Q: The target is a DUF3303 domain-containing protein from Bacteroidota.

Target sequence: MNRYIVISNHTEADCRMAIKYFRAYHAGFLTHFEWGCYDDDHNAYAIIEADSHEQALMAVPPLFREKSKVIKLTHFKPFATVDTAHGTPSVDS

Starting nanobody, numbered sequentially along the chain: QVQLVESGGGSVQAGGSLRLSCAASGYTSSIIVMAWFRQAPGKGDERVAVINTRTGRTNYADSVKGRFTISQDNAKNTVYLQMNSLKPEDTALYYCASFSAKAGGIIRINWGQGTQVTVSS

A: All structures and binding effects discussed here are computed predictions, not experimental measurements.

Q: What do I106->L and I107->V do in the nanobody's CDR3?

A: Together they are expected to hurt. Binder L106 keeps its contact with target I47 but loses E49. V107 gains contact with target F29, yet holds only one of the two backbone hydrogen bonds to the target strand, losing the one to I47. Looser pairing with that strand may be the cost. The starting design remains the running best.

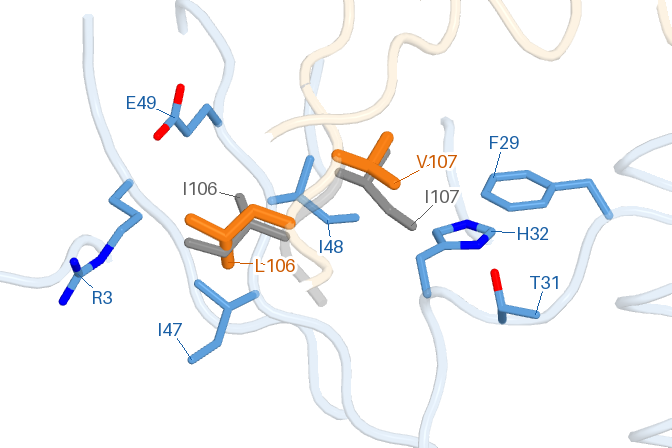
I106->L and I107->V near target F29, I47 and E49, with old side chains gray, new ones orange and target residues blue. The close-ups each come from a single predicted structure, whose polar contacts are dashed; the description keeps to bonds found in a majority of the models.

Q: What if I107->V comes with I109->L instead?

A: No real change is expected, so neither is kept. Binder V107 adds target F29 while retaining both backbone bonds, and L109, like isoleucine, rests against target I48 and bonds to the E49 backbone. With the strand pairing intact, this exchange of similar hydrophobic side chains seems tolerated.

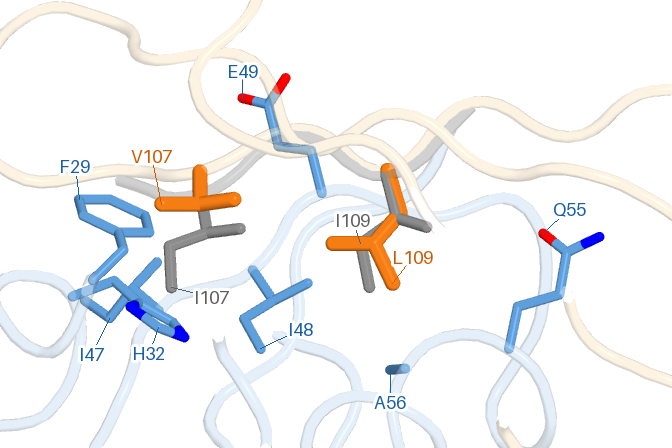
I107->V and I109->L beside target F29, I47, I48 and E49.

Q: How about T58->F in CDR2 with R108->L in CDR3?

A: This mutant is expected to hurt and is dropped. Binder position 58 only grazes target A27 either way. L108 still meets target M1 and E49, but has no positive charge to complement the glutamate. Elsewhere, binder I107 gains target I48, while N59 loses target A24 and W111 loses its hydrogen bond to target Q55, so the cost may be spread out.

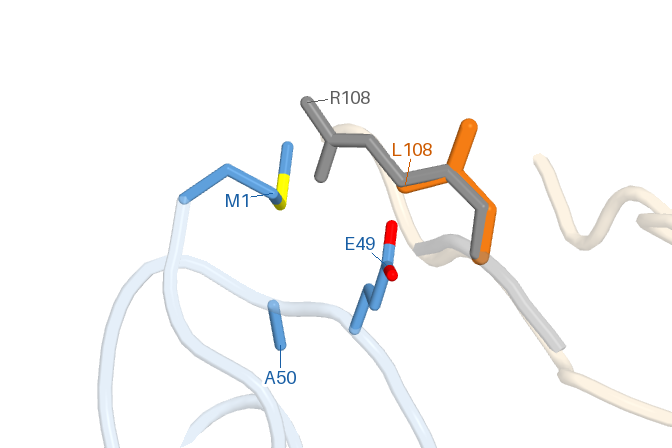
R108->L beside target M1, E49 and A50.

Q: And V33->N in CDR1 with F99->R in CDR3?

A: They are expected to hurt badly. Binder N33 gains a hydrogen bond to the backbone of target H26, but R99 touches only H26, where phenylalanine also reached target A59. Putting a charge in place of a ring at this fairly nonpolar spot is a plausible cause, though the two mutations are not separated.

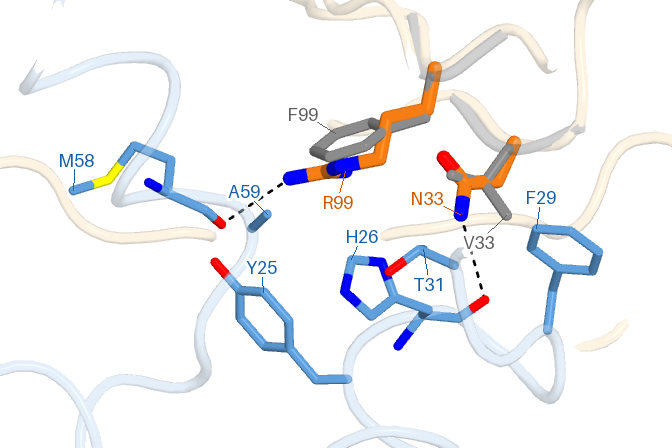
V33->N and F99->R near target H26, F29 and A59.

Q: What comes of I32->V in CDR1 together with I107->V?

A: This pair is expected to help, and the mutant becomes the running best. Binder V32 stays against target F29, and V107 now joins it there while keeping target H32 and both backbone bonds. The two smaller side chains may fit better around the aromatic ring, but neither can take the credit alone.

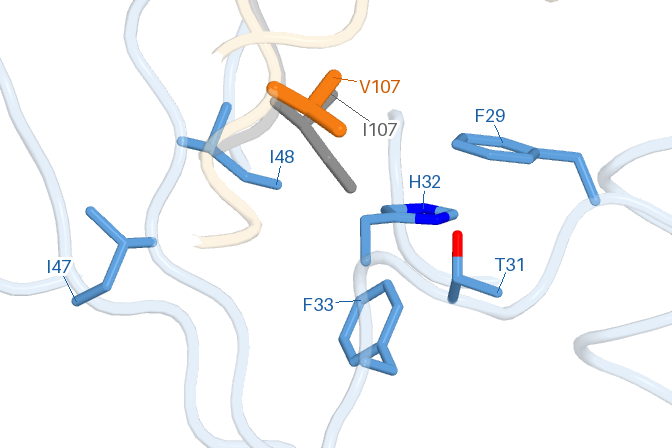
I107->V among target F29, H32, I47 and I48.

Q: From there, what about K102->R and V107->K in CDR3?

A: The prediction is that they hurt a great deal, so both are discarded. Binder R102 keeps the salt bridge to target E49 and is no longer close to the target's positive R3, but it stops packing against E49. K107 trades contact with target F29 for a hydrogen bond to the T31 backbone. A charged side chain probably suits this hydrophobic patch poorly.

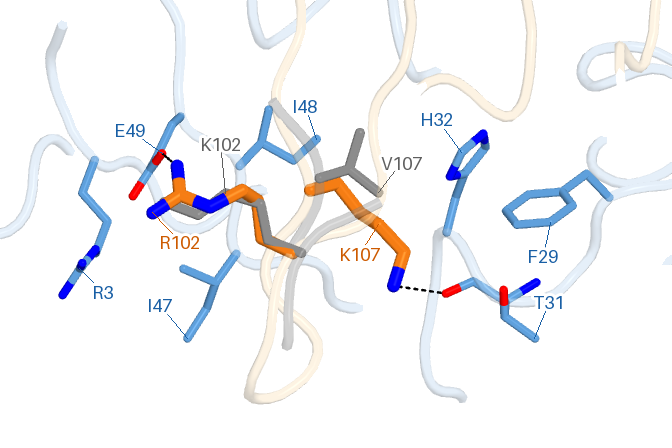
K102->R and V107->K near target R3, F29, T31 and E49.

Q: What happens with V50->Y in CDR2 and F99->Y?

A: These are expected to hurt severely. In the running best, binder V50 sits against target A27, and F99 against target H26 and A59. The mutant has no reliable modelled placement, so its contacts are unknown. Crowding at position 50 or a poorly accommodated hydroxyl at 99 are possibilities only.

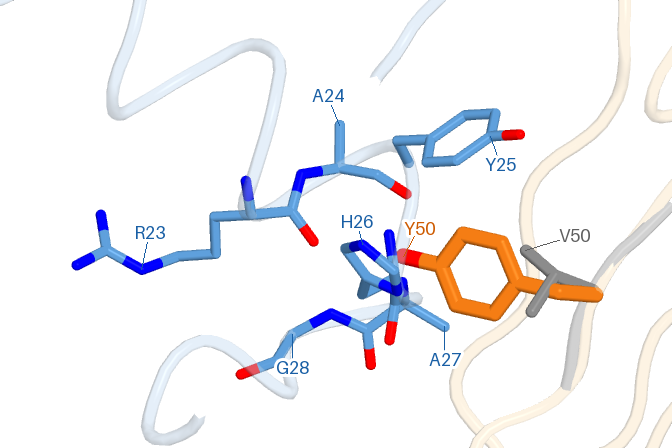
V50->Y laid onto the earlier design's pose, near target Y25, H26 and A27.

Q: And V107->I with R108->K?

A: That combination is expected to hurt. Binder I107 keeps its backbone bonds but loses target F29. K108 still lies against target M1 and E49, without the salt bridge that arginine makes to E49 in the running best. Keeping the charge may not be enough, since arginine offers more reach and more hydrogen bond donors.

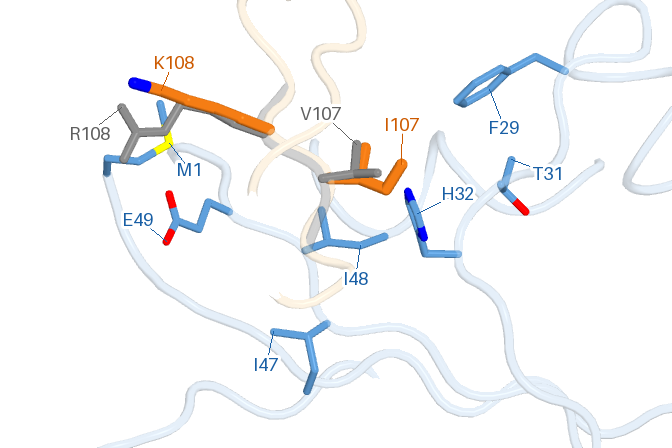
V107->I and R108->K near target M1, F29 and E49.

Q: Suppose V107->I is paired with S29->D in CDR1?

A: The expected effect is neutral, and the running best stands. Binder position 29 has no lasting target contact as either residue. This time I107 does reach target F29, and binder N59 gains a hydrogen bond to the backbone of target A24. Touching F29 may matter more than whether valine or isoleucine does it.

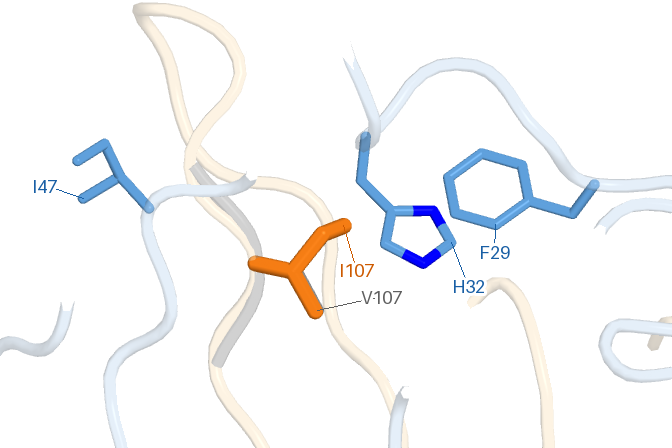
V107->I beside target F29, H32 and I47.

Q: What do N52->D in CDR2 and V107->G do?

A: They are expected to hurt greatly, leaving no dependable model of the complex. Binder N52 normally hydrogen bonds to the backbone of target A27, and aspartate lacks its amide donor. Glycine removes the side chain that meets target F29 and H32, and may loosen the paired strand. Either could be responsible.

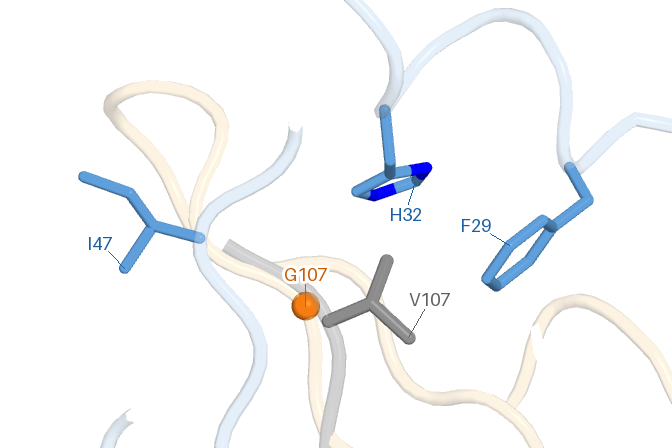
V107->G beside target F29, H32 and I47.

Q: How does V32->I with K102->D fare?

A: It is expected to hurt. Binder I32 still touches target F29, though V107 no longer does. D102 makes no stable contact, giving up lysine's salt bridge and packing with target E49. An acid might seem suited to the nearby target R3, but no such pairing appears, which suggests E49 is the more useful partner.

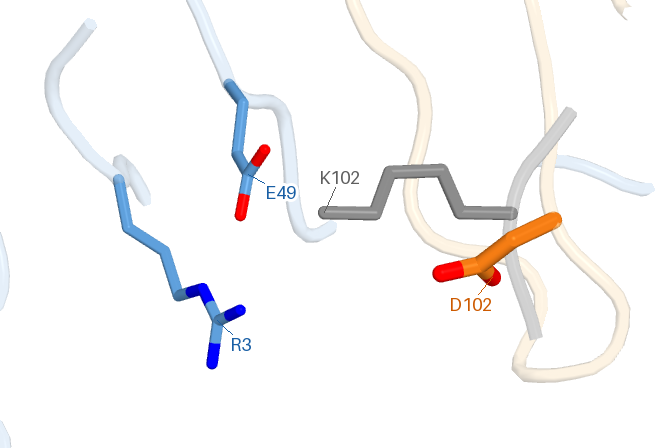
K102->D near target R3 and E49.

Q: What about V50->L and N52->Q, both in CDR2?

A: Conservative as they look, they are expected to hurt a lot. Binder L50 still meets target A27, but Q52 loses the hydrogen bond to its backbone and only skims the surface. Binder R57 leaves target A27 and G28, N59 shifts from target A24 to A27, and framework R47 gains a bond to the A24 backbone. The longer side chains seem to disturb a close fit around this target loop.

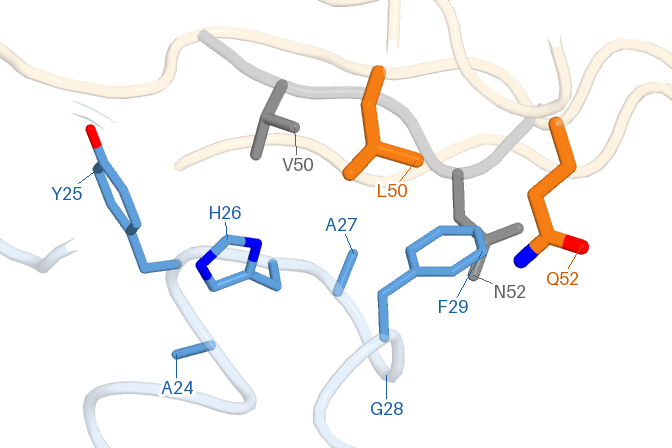
V50->L and N52->Q along target residues A24 to F29.

Q: And V32->K with G105->R in CDR3?

A: These are expected neither to help nor to hurt, and are not carried forward. Binder K32 still lies against target F29, presumably through its hydrocarbon stem. R105 forms a salt bridge with target E34, where glycine only brushed target H32 and I47. The bridge may add little, or its benefit may be cancelled by the lysine.

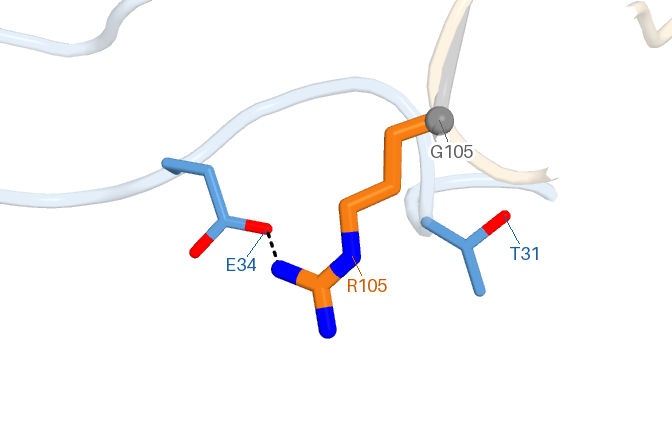
G105->R near target T31 and E34.

Q: What follows from G105->Y and I109->K?

A: This mutant is expected to hurt heavily, and cannot be placed on the target with confidence. Binder I109 ordinarily rests against the hydrophobic target I48, so lysine there could mean burying a charge. Replacing the flexible, lightly contacting G105 with a bulky ring could also contribute.

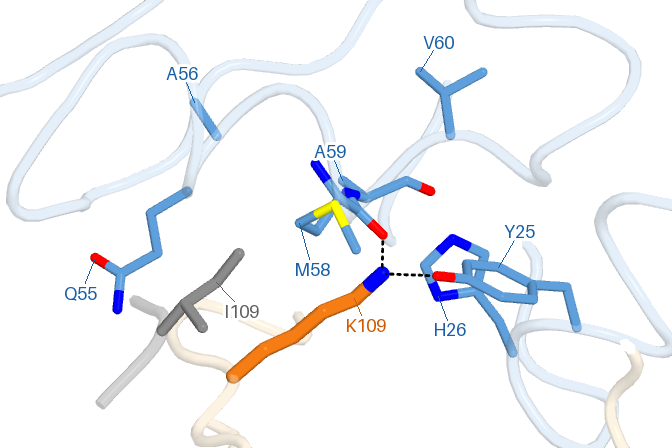
I109->K near target Q55, A56, M58 and A59.

Q: How about N59->W in CDR2 with N110->H in CDR3?

A: The pair is expected to hurt. Binder W59 keeps contact with target A24 and adds Y25, while position 110 hardly reaches target M1 before or after. The contacts do not explain this result.

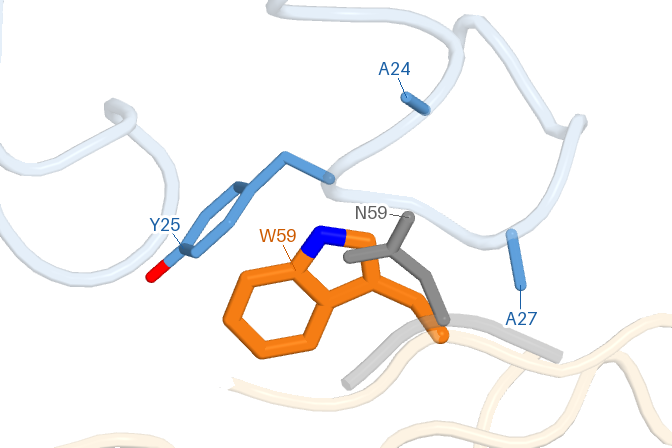
N59->W beside target A24, Y25 and A27.

Q: And N52->Y with I109->L?

A: Together they are expected to hurt sharply, and no trustworthy arrangement of the complex emerges. In the running best, binder N52 bonds to the backbone of target A27, and I109 meets target I48 and the E49 backbone. Leucine at 109 is tolerated in an earlier mutant, so the bulky tyrosine is the likelier cause, though it is not tested alone.

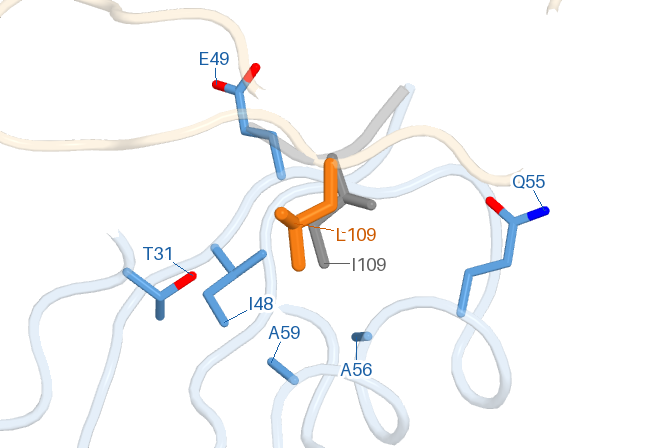
I109->L near target I48, E49, Q55 and A56.

Q: What do V33->T and G105->N bring?

A: They are expected to help, and both join V32 and V107 in the running best. Binder T33 touches target F29 as valine did, and N105 lightly brushes target T31, H32, E34 and I47. Farther away, binder framework residue D45 gains contact with target M58 and a backbone hydrogen bond to target R65, while N52 packs less against target A27. The benefit may come from a small resettling of the whole interface, as the local contacts offer no clear reason.

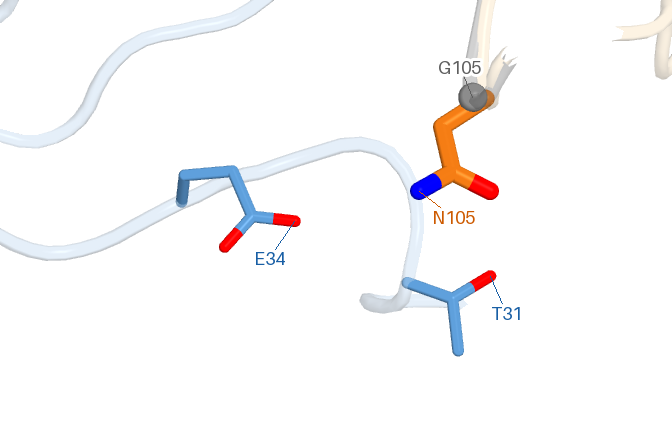
G105->N near target T31 and E34.

Q: On that design, what about V32->L and I109->L?

A: The two leucines are expected to hurt. Binder L109 keeps its backbone bond to target E49 but loses I48. L32 still touches target F29, yet binder T33 and V107 both lose that ring. N52 regains packing with target A27 and N105 bonds to target E34, apparently without making up the difference. Since L109 is tolerated in the mutant where it keeps I48, its effect may depend on the surrounding residues.

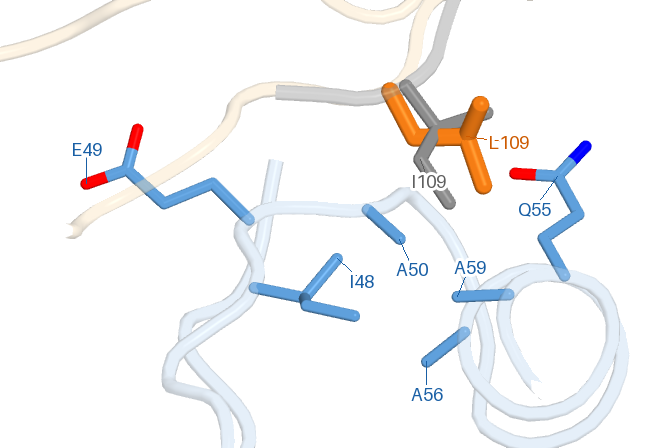
I109->L near target I48, E49, A56 and A59.

Q: And V50->F with N59->S?

A: They are expected to hurt very badly. Binder F50 lies against target Y25 and H26 instead of A27, while S59 shifts its packing from target A24 to A27 and bonds to the A24 and Y25 backbones. Binder N105 gains a bond to target E34, but V107 loses target F29 and R108 loses its salt bridge to target E49. The larger ring may nudge the nanobody out of position.

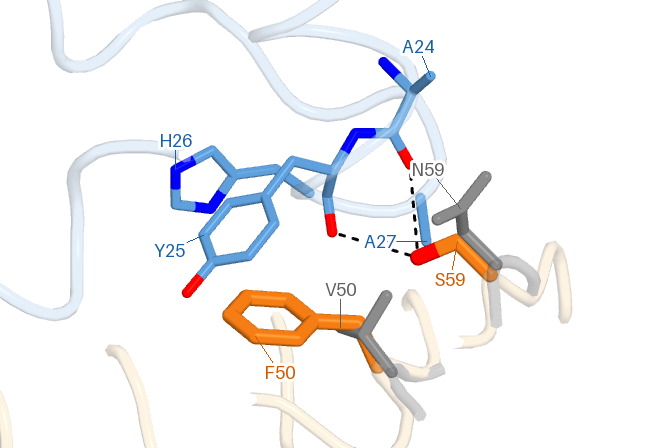
V50->F and N59->S beside target A24, Y25, H26 and A27.

Q: Which design comes out best overall?

A: The best in the predictions carries I32->V, V33->T, G105->N and I107->V. It is expected to bind better than the starting design, and its interface is modelled with confidence.

Final sequence: QVQLVESGGGSVQAGGSLRLSCAASGYTSSIVTMAWFRQAPGKGDERVAVINTRTGRTNYADSVKGRFTISQDNAKNTVYLQMNSLKPEDTALYYCASFSAKAGNIVRINWGQGTQVTVSS

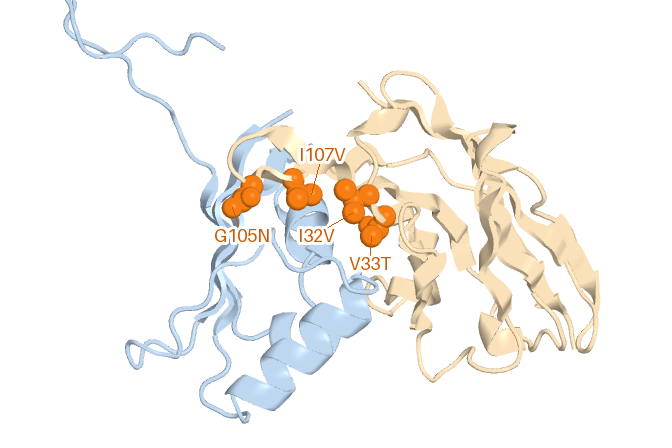
The whole final complex, with the target pale blue, the binder pale orange and the side chains that differ from the start as orange spheres.

Q: What does this target want from a binder?

A: The predictions favor a CDR3 that pairs with the target strand at I47 and E49 through the backbone of binder positions 107 and 109. Both suit branched hydrophobic side chains, with valine at 107 reaching target F29 and isoleucine at 109 against target I48. Binder K102 and R108 complement the charge of target E49, and a small polar residue fits at 105.

Around the target loop from A27 to F29, they favor compact binder residues: V32, T33, V50 and N52, whose amide bonds to the A27 backbone. Binder F99 covers target H26 and A59, while framework F37 and W111, never varied, lie against target M58.

They disfavor larger side chains at binder positions 50 and 52, charges at 99, 107 and 109, and an acid at 102, although each of these is inferred from paired mutations. An added hydrogen bond or salt bridge does not reliably help, so preserving the existing close fit appears to matter more.